Reshaping a minibinder for phosphoribosylglycinamide formyltransferase 1

The surface this binder covers is a largely hydrophobic patch of helix, strand and loop, with acidic side chains along one edge and basic ones along another. It belongs to phosphoribosylglycinamide formyltransferase 1 from Bacteroidota, an enzyme of purine synthesis. All structures and outcomes here are computed predictions, not laboratory measurements.

Target sequence: MNKEIKSFAIYCSQGASRVLKFYADNSNLAKYSPSIVIYDGNRIDVIQQLKYLFSERLILFNYDGLTSEQKSKINSVTSLFIHEQLNAHNIDFLLCFGERILKKNLINAYFNRLINFHPSILPSFKGLAAIDQALNYNAALLGNTAHYIDEGVDTGRIIIQTAMLKEDFESYEDVLELQLPMIKIILRDLLNYLITSDEIFEDIKERRKSFIMPLHCDIK

Starting binder, 94 residues: MSEEFKIMMEVLKKFKPSFEGMLEALKELSKALKEEYKKTGKITPKKFRKELLKFVIYQVADMIVENEILTEEDVKRIAKEVKKLLKEFKKLKK

Predicted structure:
């Protein structure tokens, strides 16, 4: 009988904007509280905001304390650190907003339990600067994809997508903000399951649907 | 959170937390946003469209989280009210 309450962690980098914006709504912190938040940046203003929200749950990765050899392997070092934190805190799922490429030992150990949020309509515009790629290609639609992390870059199985017409966005931040409703839907699915991660995987897989707002397309 | 979005949320609070309540809130947004436009003059048609679509996406996501089922007809009704608001705001600007 699977009666365990599922737990999740957050990995974030740089400005942590999606994490900070999501939890600026106090009801989200109450309903969707992470067990730990891992931050690998060095911005003092961001650290202060994350500490205010998460207190003892905030875990800082110290890039500056690394040797030159470790810095040359930063993706592997960061991936190992994240892996150790997920094990130590008995984490079921990771929501990844961070910038480092996670490596295969972590990916294999947490198969179908690592979720990335990419600012394109995958499989289009993989990799860095996805919004710029879409704009340079003159794409009609911009949007986001939540997907499982595998060994490729932005190649794992899609969970949910959002899309709107390019002209409905004024900035890159507008595109990224559409990840917030996706986070809420995914967390509802994860936290409502009192079952094993394998059953959560199969249920999410069966319920994978494109979440596309058709309002601008002149619903006919 | 923009002022336009905050106004939309305050209007929403006056109605049932349901699909029907959201539709009623959309019908009432014209009045609230006209009042804000008259006070500030700072709302552009593009910014209004952006914030309105974001508001609708957030509310639909909340309905999904609460396991409300939206039919194709429900989506059409949302779209109809959104189109009315966008037209009405363009007229106000002019």
């Amino acid at each position: 009988m699977n009666k365990e309450i599922k737990s999740f962690a957050i990995y974030c980098s740089q400005g942590a904007s999606r994490v900070l914006k999501f939890y600026a709504d106090n009801s989200n912190l109450a309903k969707y509280s992470p067990s730990i938040v891992i931050y690998d940046g060095n911005r003092i203003d961001v650290i202060q905001q994350l500490k205010y929200l998460f207190s003892e749950r905030l875990i800082l990765f110290n890039y500056d304390g690394l040797t030159s050899e470790q810095k040359s392997k930063i993706n592997s070092v960061t991936s190992l650190f994240i892996h150790e934190q997920l094990n130590a805190h008995n984490i079921d799922f990771l929501l990844c907003f961070g910038e480092r490429i996670l490596k295969k030992n972590l990916i294999n150990a947490y198969f179908n339990r690592l979720i990335n949020f990419h600012p394109s309509i995958l499989p289009s515009f993989k990799g860095l600067a996805a919004i710029d790629q879409a704009l340079n290609y003159n794409a009609a639609l911009l949007g986001n994809t939540a997907h499982y992390i595998d060994e490729g870059v932005d190649t794992g199985r899609i969970i949910i997508q959002t899309a709107m017409l390019k002209e409905d966005f004024e900035s890159y931040e507008d595109v990224l903000e559409l990840q917030l409703p996706m986070i809420k839907i995914i967390l509802r699915d994860l936290l409502n399951y009192l079952i094993t991660s394998d059953e959560i995987f199969e249920d999410i897989k069966e319920r994978r649907k494109s979440f596309i707002m058709p309002l601008h397309c002149d619903i006919k | 959170m923009s002022e336009e979005f905050k106004i939309m949320m305050e209007v929403l609070k006056k109605f049932k937390p349901s699909f029907e309540g959201m539709l009623e809130a959309l019908k009432e947004l014209s009045k609230a946003l006209k009042e804000e436009y008259k006070k500030t003059g700072k709302i552009t048609p593009k910014k209004f469209r952006k914030e309105l679509l974001k508001f609708v996406i957030y509310q639909v996501a909340d309905m999904i989280v609460e396991n409300e089922i939206l039919t194709e007809e429900d989506v059409k009704r949302i779209a109809k009210e959104v189109k009315k608001l966008l037209k009405e705001f363009k007229k106000l600007k002019k």

The binder begins with its third helix lying across the patch, from the target's acidic Asp168, Glu170, Asp174 and Glu177 to its basic Lys184 and Arg188. Each mutant is made from, and compared with, the parent sequence, meaning the best design up to that point. All changes are in the binder.

Q: Binder Lys50 forms salt bridges with target Glu170 and Asp174, binder Ile57 rests on target Met164, Leu178 and Pro181, and binder Asp62 pairs with target Lys184. What do K50N, I57M and D62Q do together?

A: The mutant comes out far behind in the prediction, with no reliable placement on the target. Removing charges that complement both edges while altering a central hydrophobic contact may be too much, though no single change can be blamed.

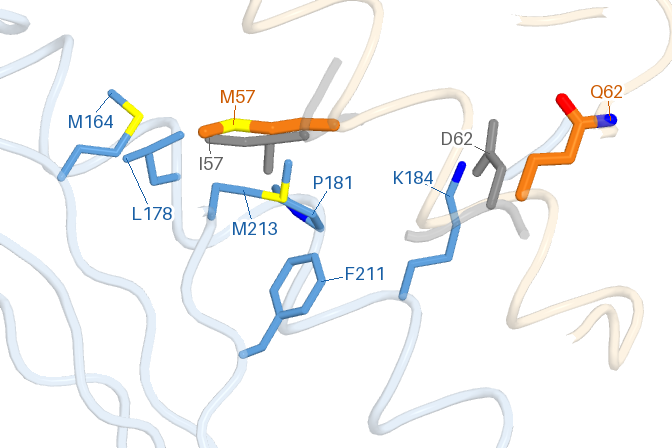
I57M and D62Q are overlaid on the parent's pose near target Met164, Leu178, Pro181 and Lys184, with old side chains gray, new ones orange and target residues blue. Only one of the repeated predictions is pictured each time, with dashes for its possible hydrogen bonds; the text follows the consensus of the predictions, so the two can differ.

Q: What about K54E alone, where the binder's lysine makes a salt bridge with target Glu177?

A: This falls far behind in the prediction, and no convincing complex emerges. The likely cause is repulsion, since a negative charge now faces the target's acidic edge.

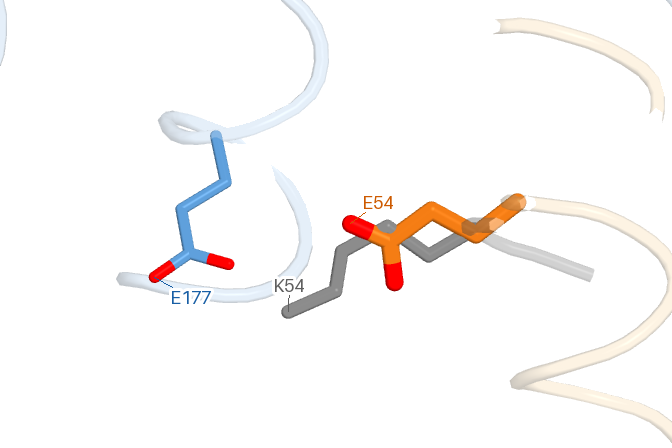
K54E is shown beside target Glu177.

Q: Binder Lys76, in the fourth helix, has no lasting contact with the target. Does K76W matter?

A: It comes out ahead in the prediction and becomes the parent sequence. The tryptophan makes no lasting contact either, but the binder shifts. Its Met1 and Phe5 now meet target Lys21, and Phe5 also reaches target Glu177, while the salt bridge from binder Glu66 to target Lys31 disappears. The contacts do not explain how the change causes this shift.

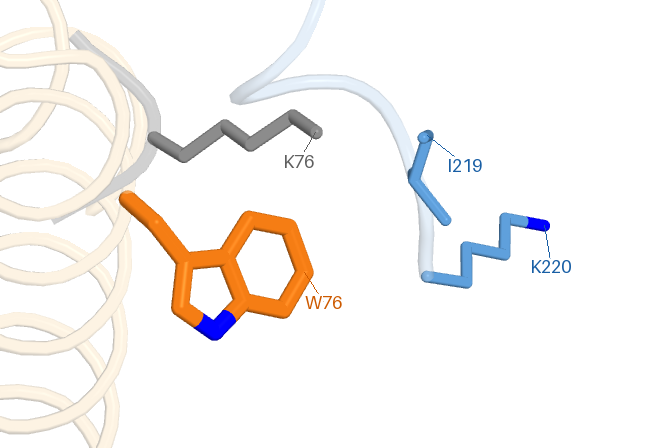
K76W is shown with target Ile219 and Lys220.

Q: Binder Leu53 touches target Met164 and Pro214, and binder Lys54 touches target Met164 while pairing with Asp174 and Glu177. Binder Tyr58 lies on target Leu180 and Pro181 and hydrogen-bonds to the Glu177 backbone, and binder Ile64 meets target Ile185 and Arg188. How do L53R, K54F, Y58H and I64D fare?

A: The prediction puts this mutant ahead, and all four changes carry forward. Binder Arg53 forms salt bridges with target Glu167 and Asp168 and hydrogen-bonds to the Leu215 backbone. Binder Phe54 lies against target Met164, Asp174, Glu177 and Leu178. Binder His58 hydrogen-bonds to target Glu177 and keeps the tyrosine's packing partners, while binder Asp64 adds salt bridges to target Arg188 and Arg208. Complementary charges at both ends and broader packing between them probably help, but the credit belongs to the set.

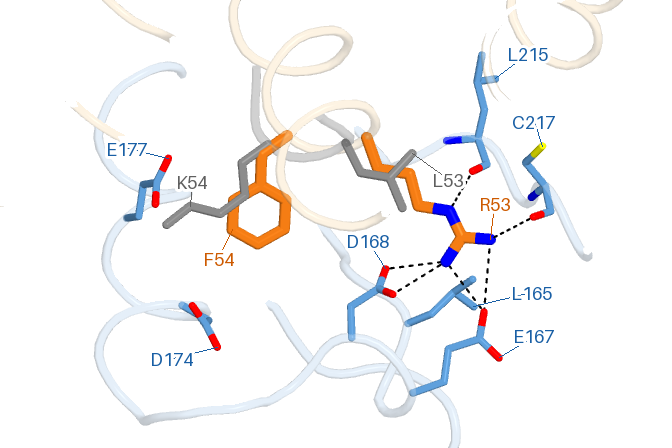
L53R and K54F are shown among target Glu167, Asp168, Asp174, Glu177 and Leu215.

Q: Binder Lys46 touches target Asp168 and Glu170 and hydrogen-bonds to the Phe169 backbone. Binder Phe54 sits against target Met164 and Leu178, and binder Lys83 grazes target Cys217, Asp218 and Ile219. What follows from K46F, F54Y and K83W?

A: The combination lands far behind in the prediction, and its position on the target is uncertain. A phenylalanine side chain cannot supply lysine's charge or hydrogen bond, and the tyrosine hydroxyl may fit poorly, but these effects cannot be separated.

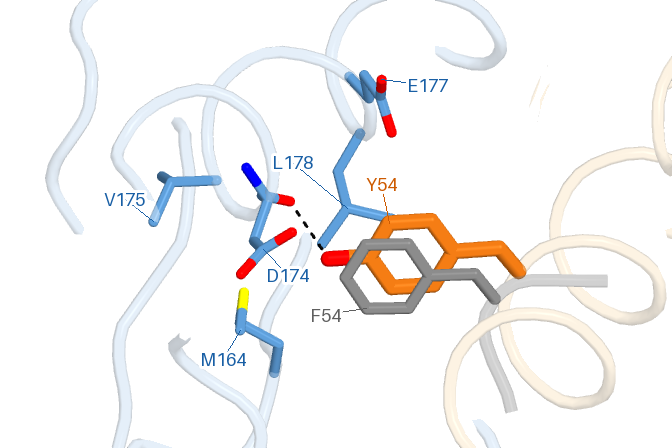
F54Y is shown with target Met164, Asp174, Glu177 and Leu178.

Q: Binder Arg49 pairs with target Asp168 and leans on Glu167, hydrogen-bonding to its backbone. What does R49K do?

A: It comes out behind in the prediction. The lysine makes only a salt bridge with target Glu167. Charge alone seems insufficient here, perhaps because arginine's broad guanidinium group can engage a backbone and a neighbouring carboxylate at once.

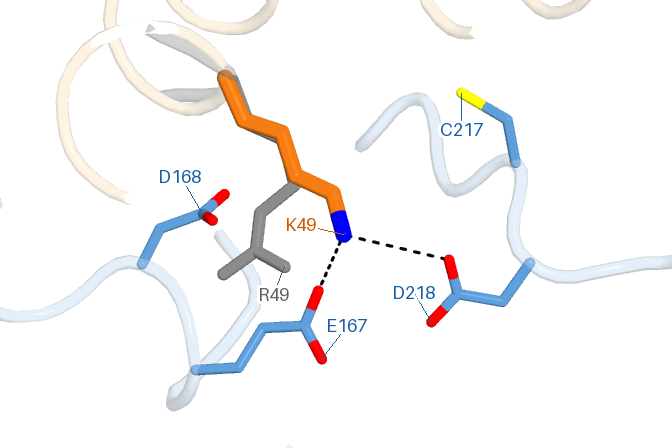
R49K is shown near target Glu167 and Asp168.

Q: Binder Gln59 has no steady target partner. In the binder's fourth helix, Ile78 rests on target Leu215, and Ala79 brushes target Leu215 and Cys217. What happens with Q59M, I78L and A79K?

A: This mutant moves ahead in the prediction and is the new parent sequence. Binder Lys79 lies against target Leu215 and Cys217, and binder Val82 regains contact with target Leu215. The binder's Leu78 only skims that leucine, and its Met59 still has no steady partner. Lysine's long aliphatic stem plausibly covers surface that alanine hardly reaches, although that change is not tested alone.

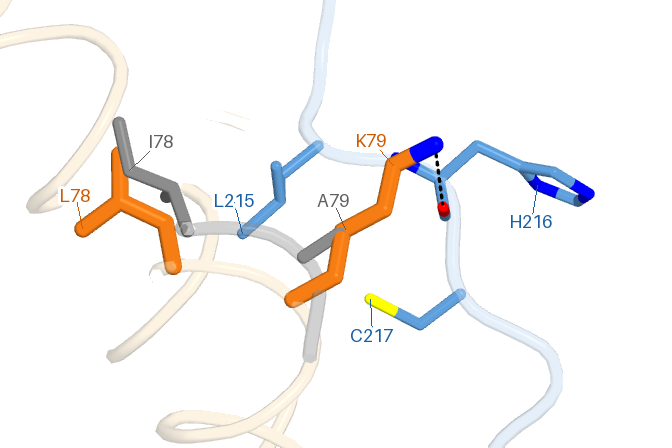
A79K and I78L are shown beside target Leu215, His216 and Cys217.

Q: Binder Phe5 contacts target Lys21, Glu177 and Leu180, binder Glu10 has no stable contact, and binder Val60 just reaches target Lys209 and Ile212. How do F5K, E10K and V60Y compare?

A: They leave the mutant behind in the prediction. Binder Lys5 forms a salt bridge with target Glu177 but gives up the ring's other partners, and binder Tyr60 meets target Leu215. Elsewhere, binder Lys46 loses its hold on target Asp168 and Phe169, and binder Glu4 approaches the like-charged target Glu170. These costs may outweigh the new pairing.

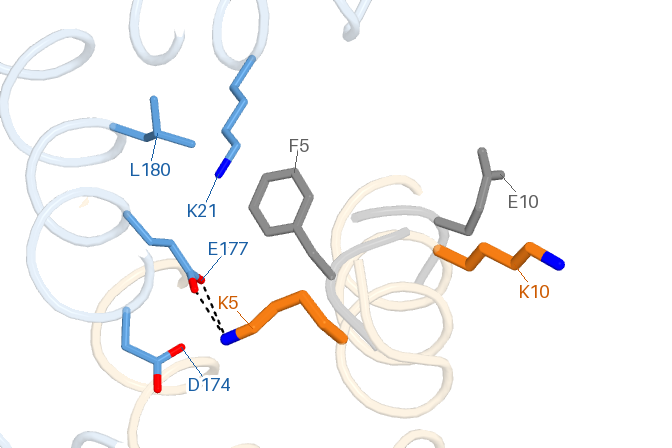
F5K and E10K are shown with target Lys21, Asp174, Glu177 and Leu180.

Q: Suppose F5K and V60Y come with F55L instead, at a binder position with no consistent target contact?

A: Again the mutant trails in the prediction. Binder Lys5 pairs with target Glu177, binder Tyr60 now touches target Pro214, and binder Leu55 gains no partner. The similar outcome casts suspicion on the shared changes without distinguishing between them.

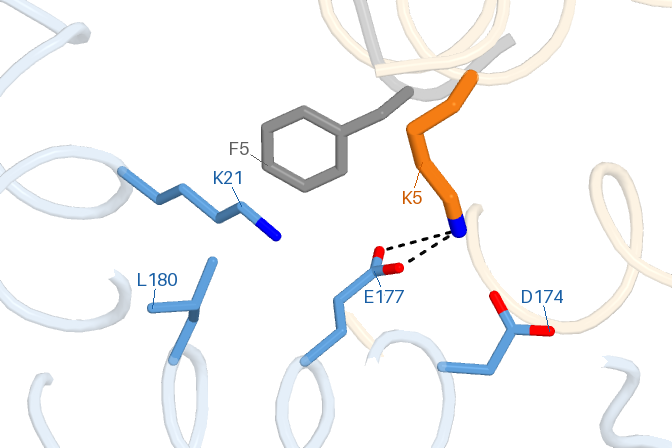
F5K is shown near target Lys21, Glu177 and Leu180.

Q: Binder Phe54 spans target Met164, Asp174, Glu177 and Leu178, binder His58 hydrogen-bonds to target Glu177, and binder Asp64 pairs with target Arg188. What if F54L is combined with H58Y and D64I, which restore two starting residues?

A: The prediction places this behind the parent sequence. Binder Leu54 reaches only target Leu178, and binder Tyr58 bonds to the backbone of target Glu177 and lacks histidine's contact with Leu180. Binder Ile64 touches target Ile185 but cannot form the salt bridge. Thinner packing and the missing charge are both plausible causes.

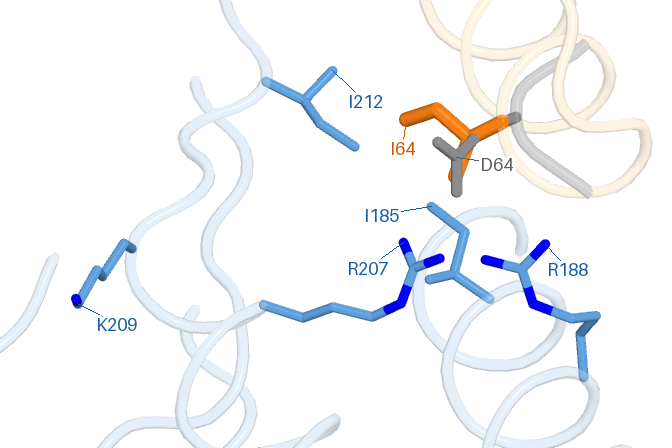
D64I is shown with target Ile185, Arg188 and Lys209.

Q: Binder Phe5 lies by target Lys21 and Leu180, and binder Lys46 by target Asp168 and Glu170. Binder Ala61 sits against target Pro181 and Ile185, while binder Leu78 skims target Leu215. What comes of F5W, K46F, A61L and L78P?

A: The result is far behind in the prediction, without a dependable bound arrangement. Proline may disrupt the fourth helix, and leucine may crowd the space that alanine fits, but any of the four could contribute.

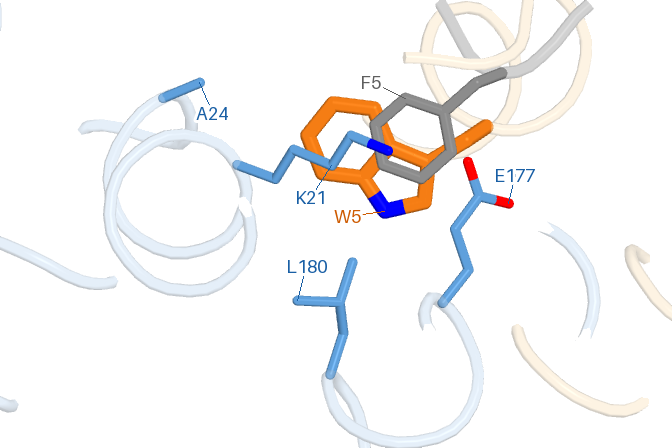
F5W is shown among target Lys21, Ala24, Glu177 and Leu180.

Q: What about F5L, K13F, V56L and L86F? In that order, the old binder residues touch the target's Lys21, Glu177 and Leu180 cluster, its Asp25, its Leu215 and its Ile219.

A: This mutant also finishes far behind in the prediction. Of the new side chains, only binder Phe86 keeps a steady partner, target Ile219. The binder's Arg49 and Arg53 also lose their hydrogen bonds to the target backbone. Hydrophobic character apparently cannot substitute for shape at one or more of these sites.

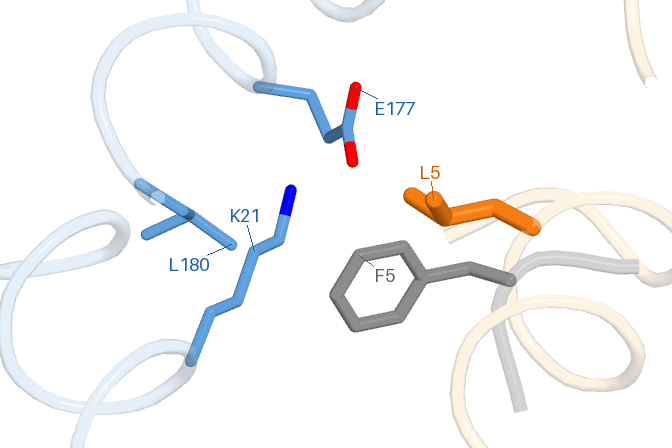
F5L is shown beside target Lys21, Glu177 and Leu180.

Q: Binder Lys50 pairs with target Asp174, and binder Ile57 nestles among target Leu178, Ile212 and Pro214. Binder Asn67 and Lys83 lightly touch target Arg188 and Asp218, respectively. Where do K50G, I57F, N67S and K83R lead?

A: Far behind in the prediction, with no trustworthy placement to inspect. Glycine removes a charge and tends to destabilize helices, and phenylalanine may be too bulky for the central site. The earlier mutant altering positions 50 and 57 fares similarly, but neither isolates them.

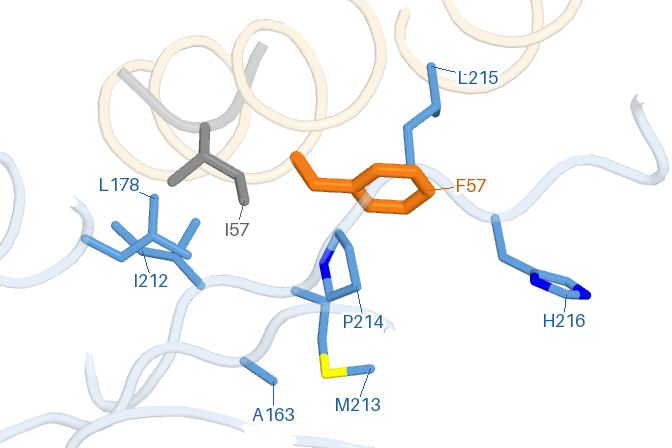
I57F is overlaid on the parent's pose near target Leu178, Ile212, Pro214 and Leu215.

Q: What does V60Y do on its own, given the binder valine's faint contact with target Lys209 and Ile212?

A: It comes out behind in the prediction. The tyrosine finds target Phe211, but the binder's Lys46 and Arg49 lose their hydrogen bonds to the target backbone. The large ring may nudge the helix out of register. All mutants carrying it fall behind, so the earlier results cannot be pinned on F5K.

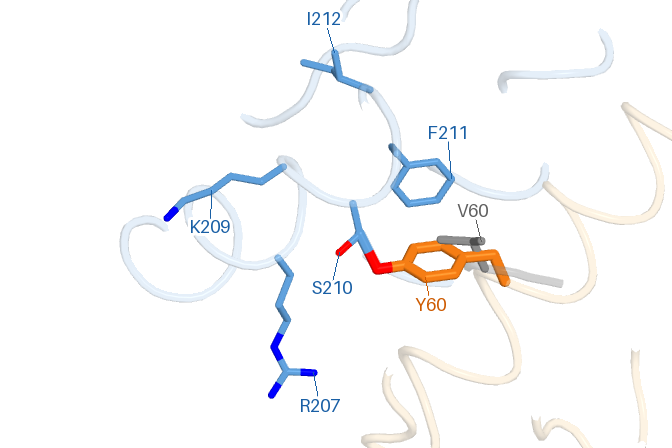
V60Y is shown with target Lys209, Phe211 and Ile212.

Q: Binder Asp62 forms a salt bridge with target Lys184. What is the effect of lengthening it with D62E?

A: The prediction has it behind the parent sequence. The salt bridge survives and packing against the lysine is added, yet the binder's Lys46 and Arg49 again lose their bonds to the target backbone. Accommodating the extra methylene may displace the far end of the helix.

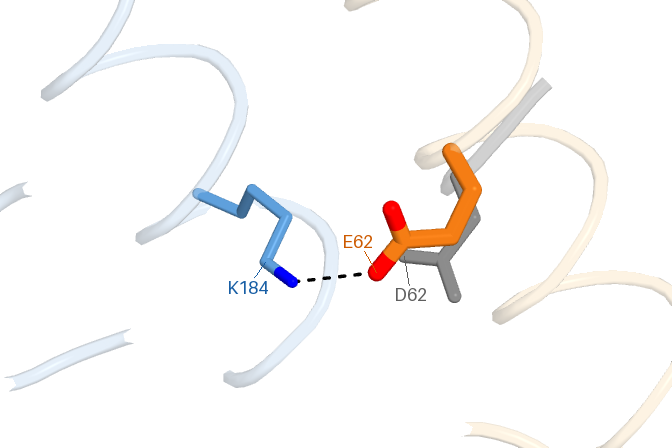
D62E is shown beside target Lys184.

The best design overall carries L53R, K54F, Y58H, Q59M, I64D, K76W, I78L and A79K. It comes out far ahead of the starting binder in the prediction, with a confidently modelled interface.

Final sequence: MSEEFKIMMEVLKKFKPSFEGMLEALKELSKALKEEYKKTGKITPKKFRKELRFFVIHMVADMDVENEILTEEDVWRLKKEVKKLLKEFKKLKK

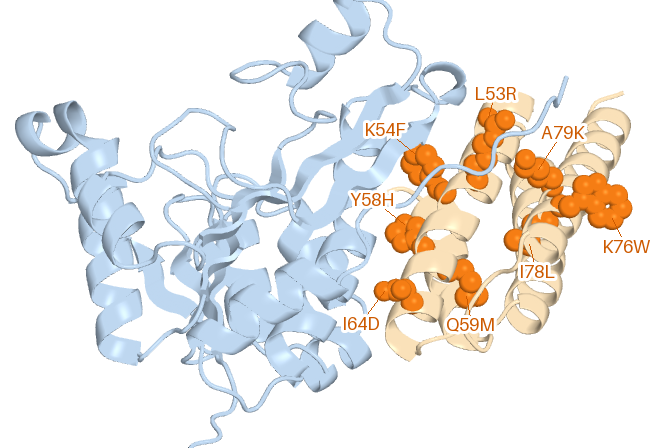
The whole final complex is shown with the target pale blue, the binder pale orange and side chains that differ from the start as orange spheres.

The predictions favor a third helix whose charges complement the target's. At the acidic edge, that means the binder's Lys46, Lys47, Lys50, Arg49 and Arg53, with arginine preferred to lysine at 49. At the basic edge, it means binder Asp62 and Asp64 facing target Lys184 and Arg188, with the shorter acid preferred at 62. Between and beside these, the binder's Phe54, Ile57, His58, small Ala61 and Val65 provide the packing. Binder Val56, Lys79 and Val82 cover target Leu215, binder Phe5 covers target Lys21 and Leu180, and binder Trp76 appears to help indirectly. Many of these preferences rest on grouped changes.

The predictions disfavor an acid at binder position 54 and tyrosine at 60. Less certainly, they disfavor removing the positive charges at 46 and 50, enlarging 57 or 61, and putting glycine or proline into the contacting helices. A new local contact is a poor trade when it comes with the loss of the binder's hydrogen bonds to the backbone of target Glu167 and Phe169.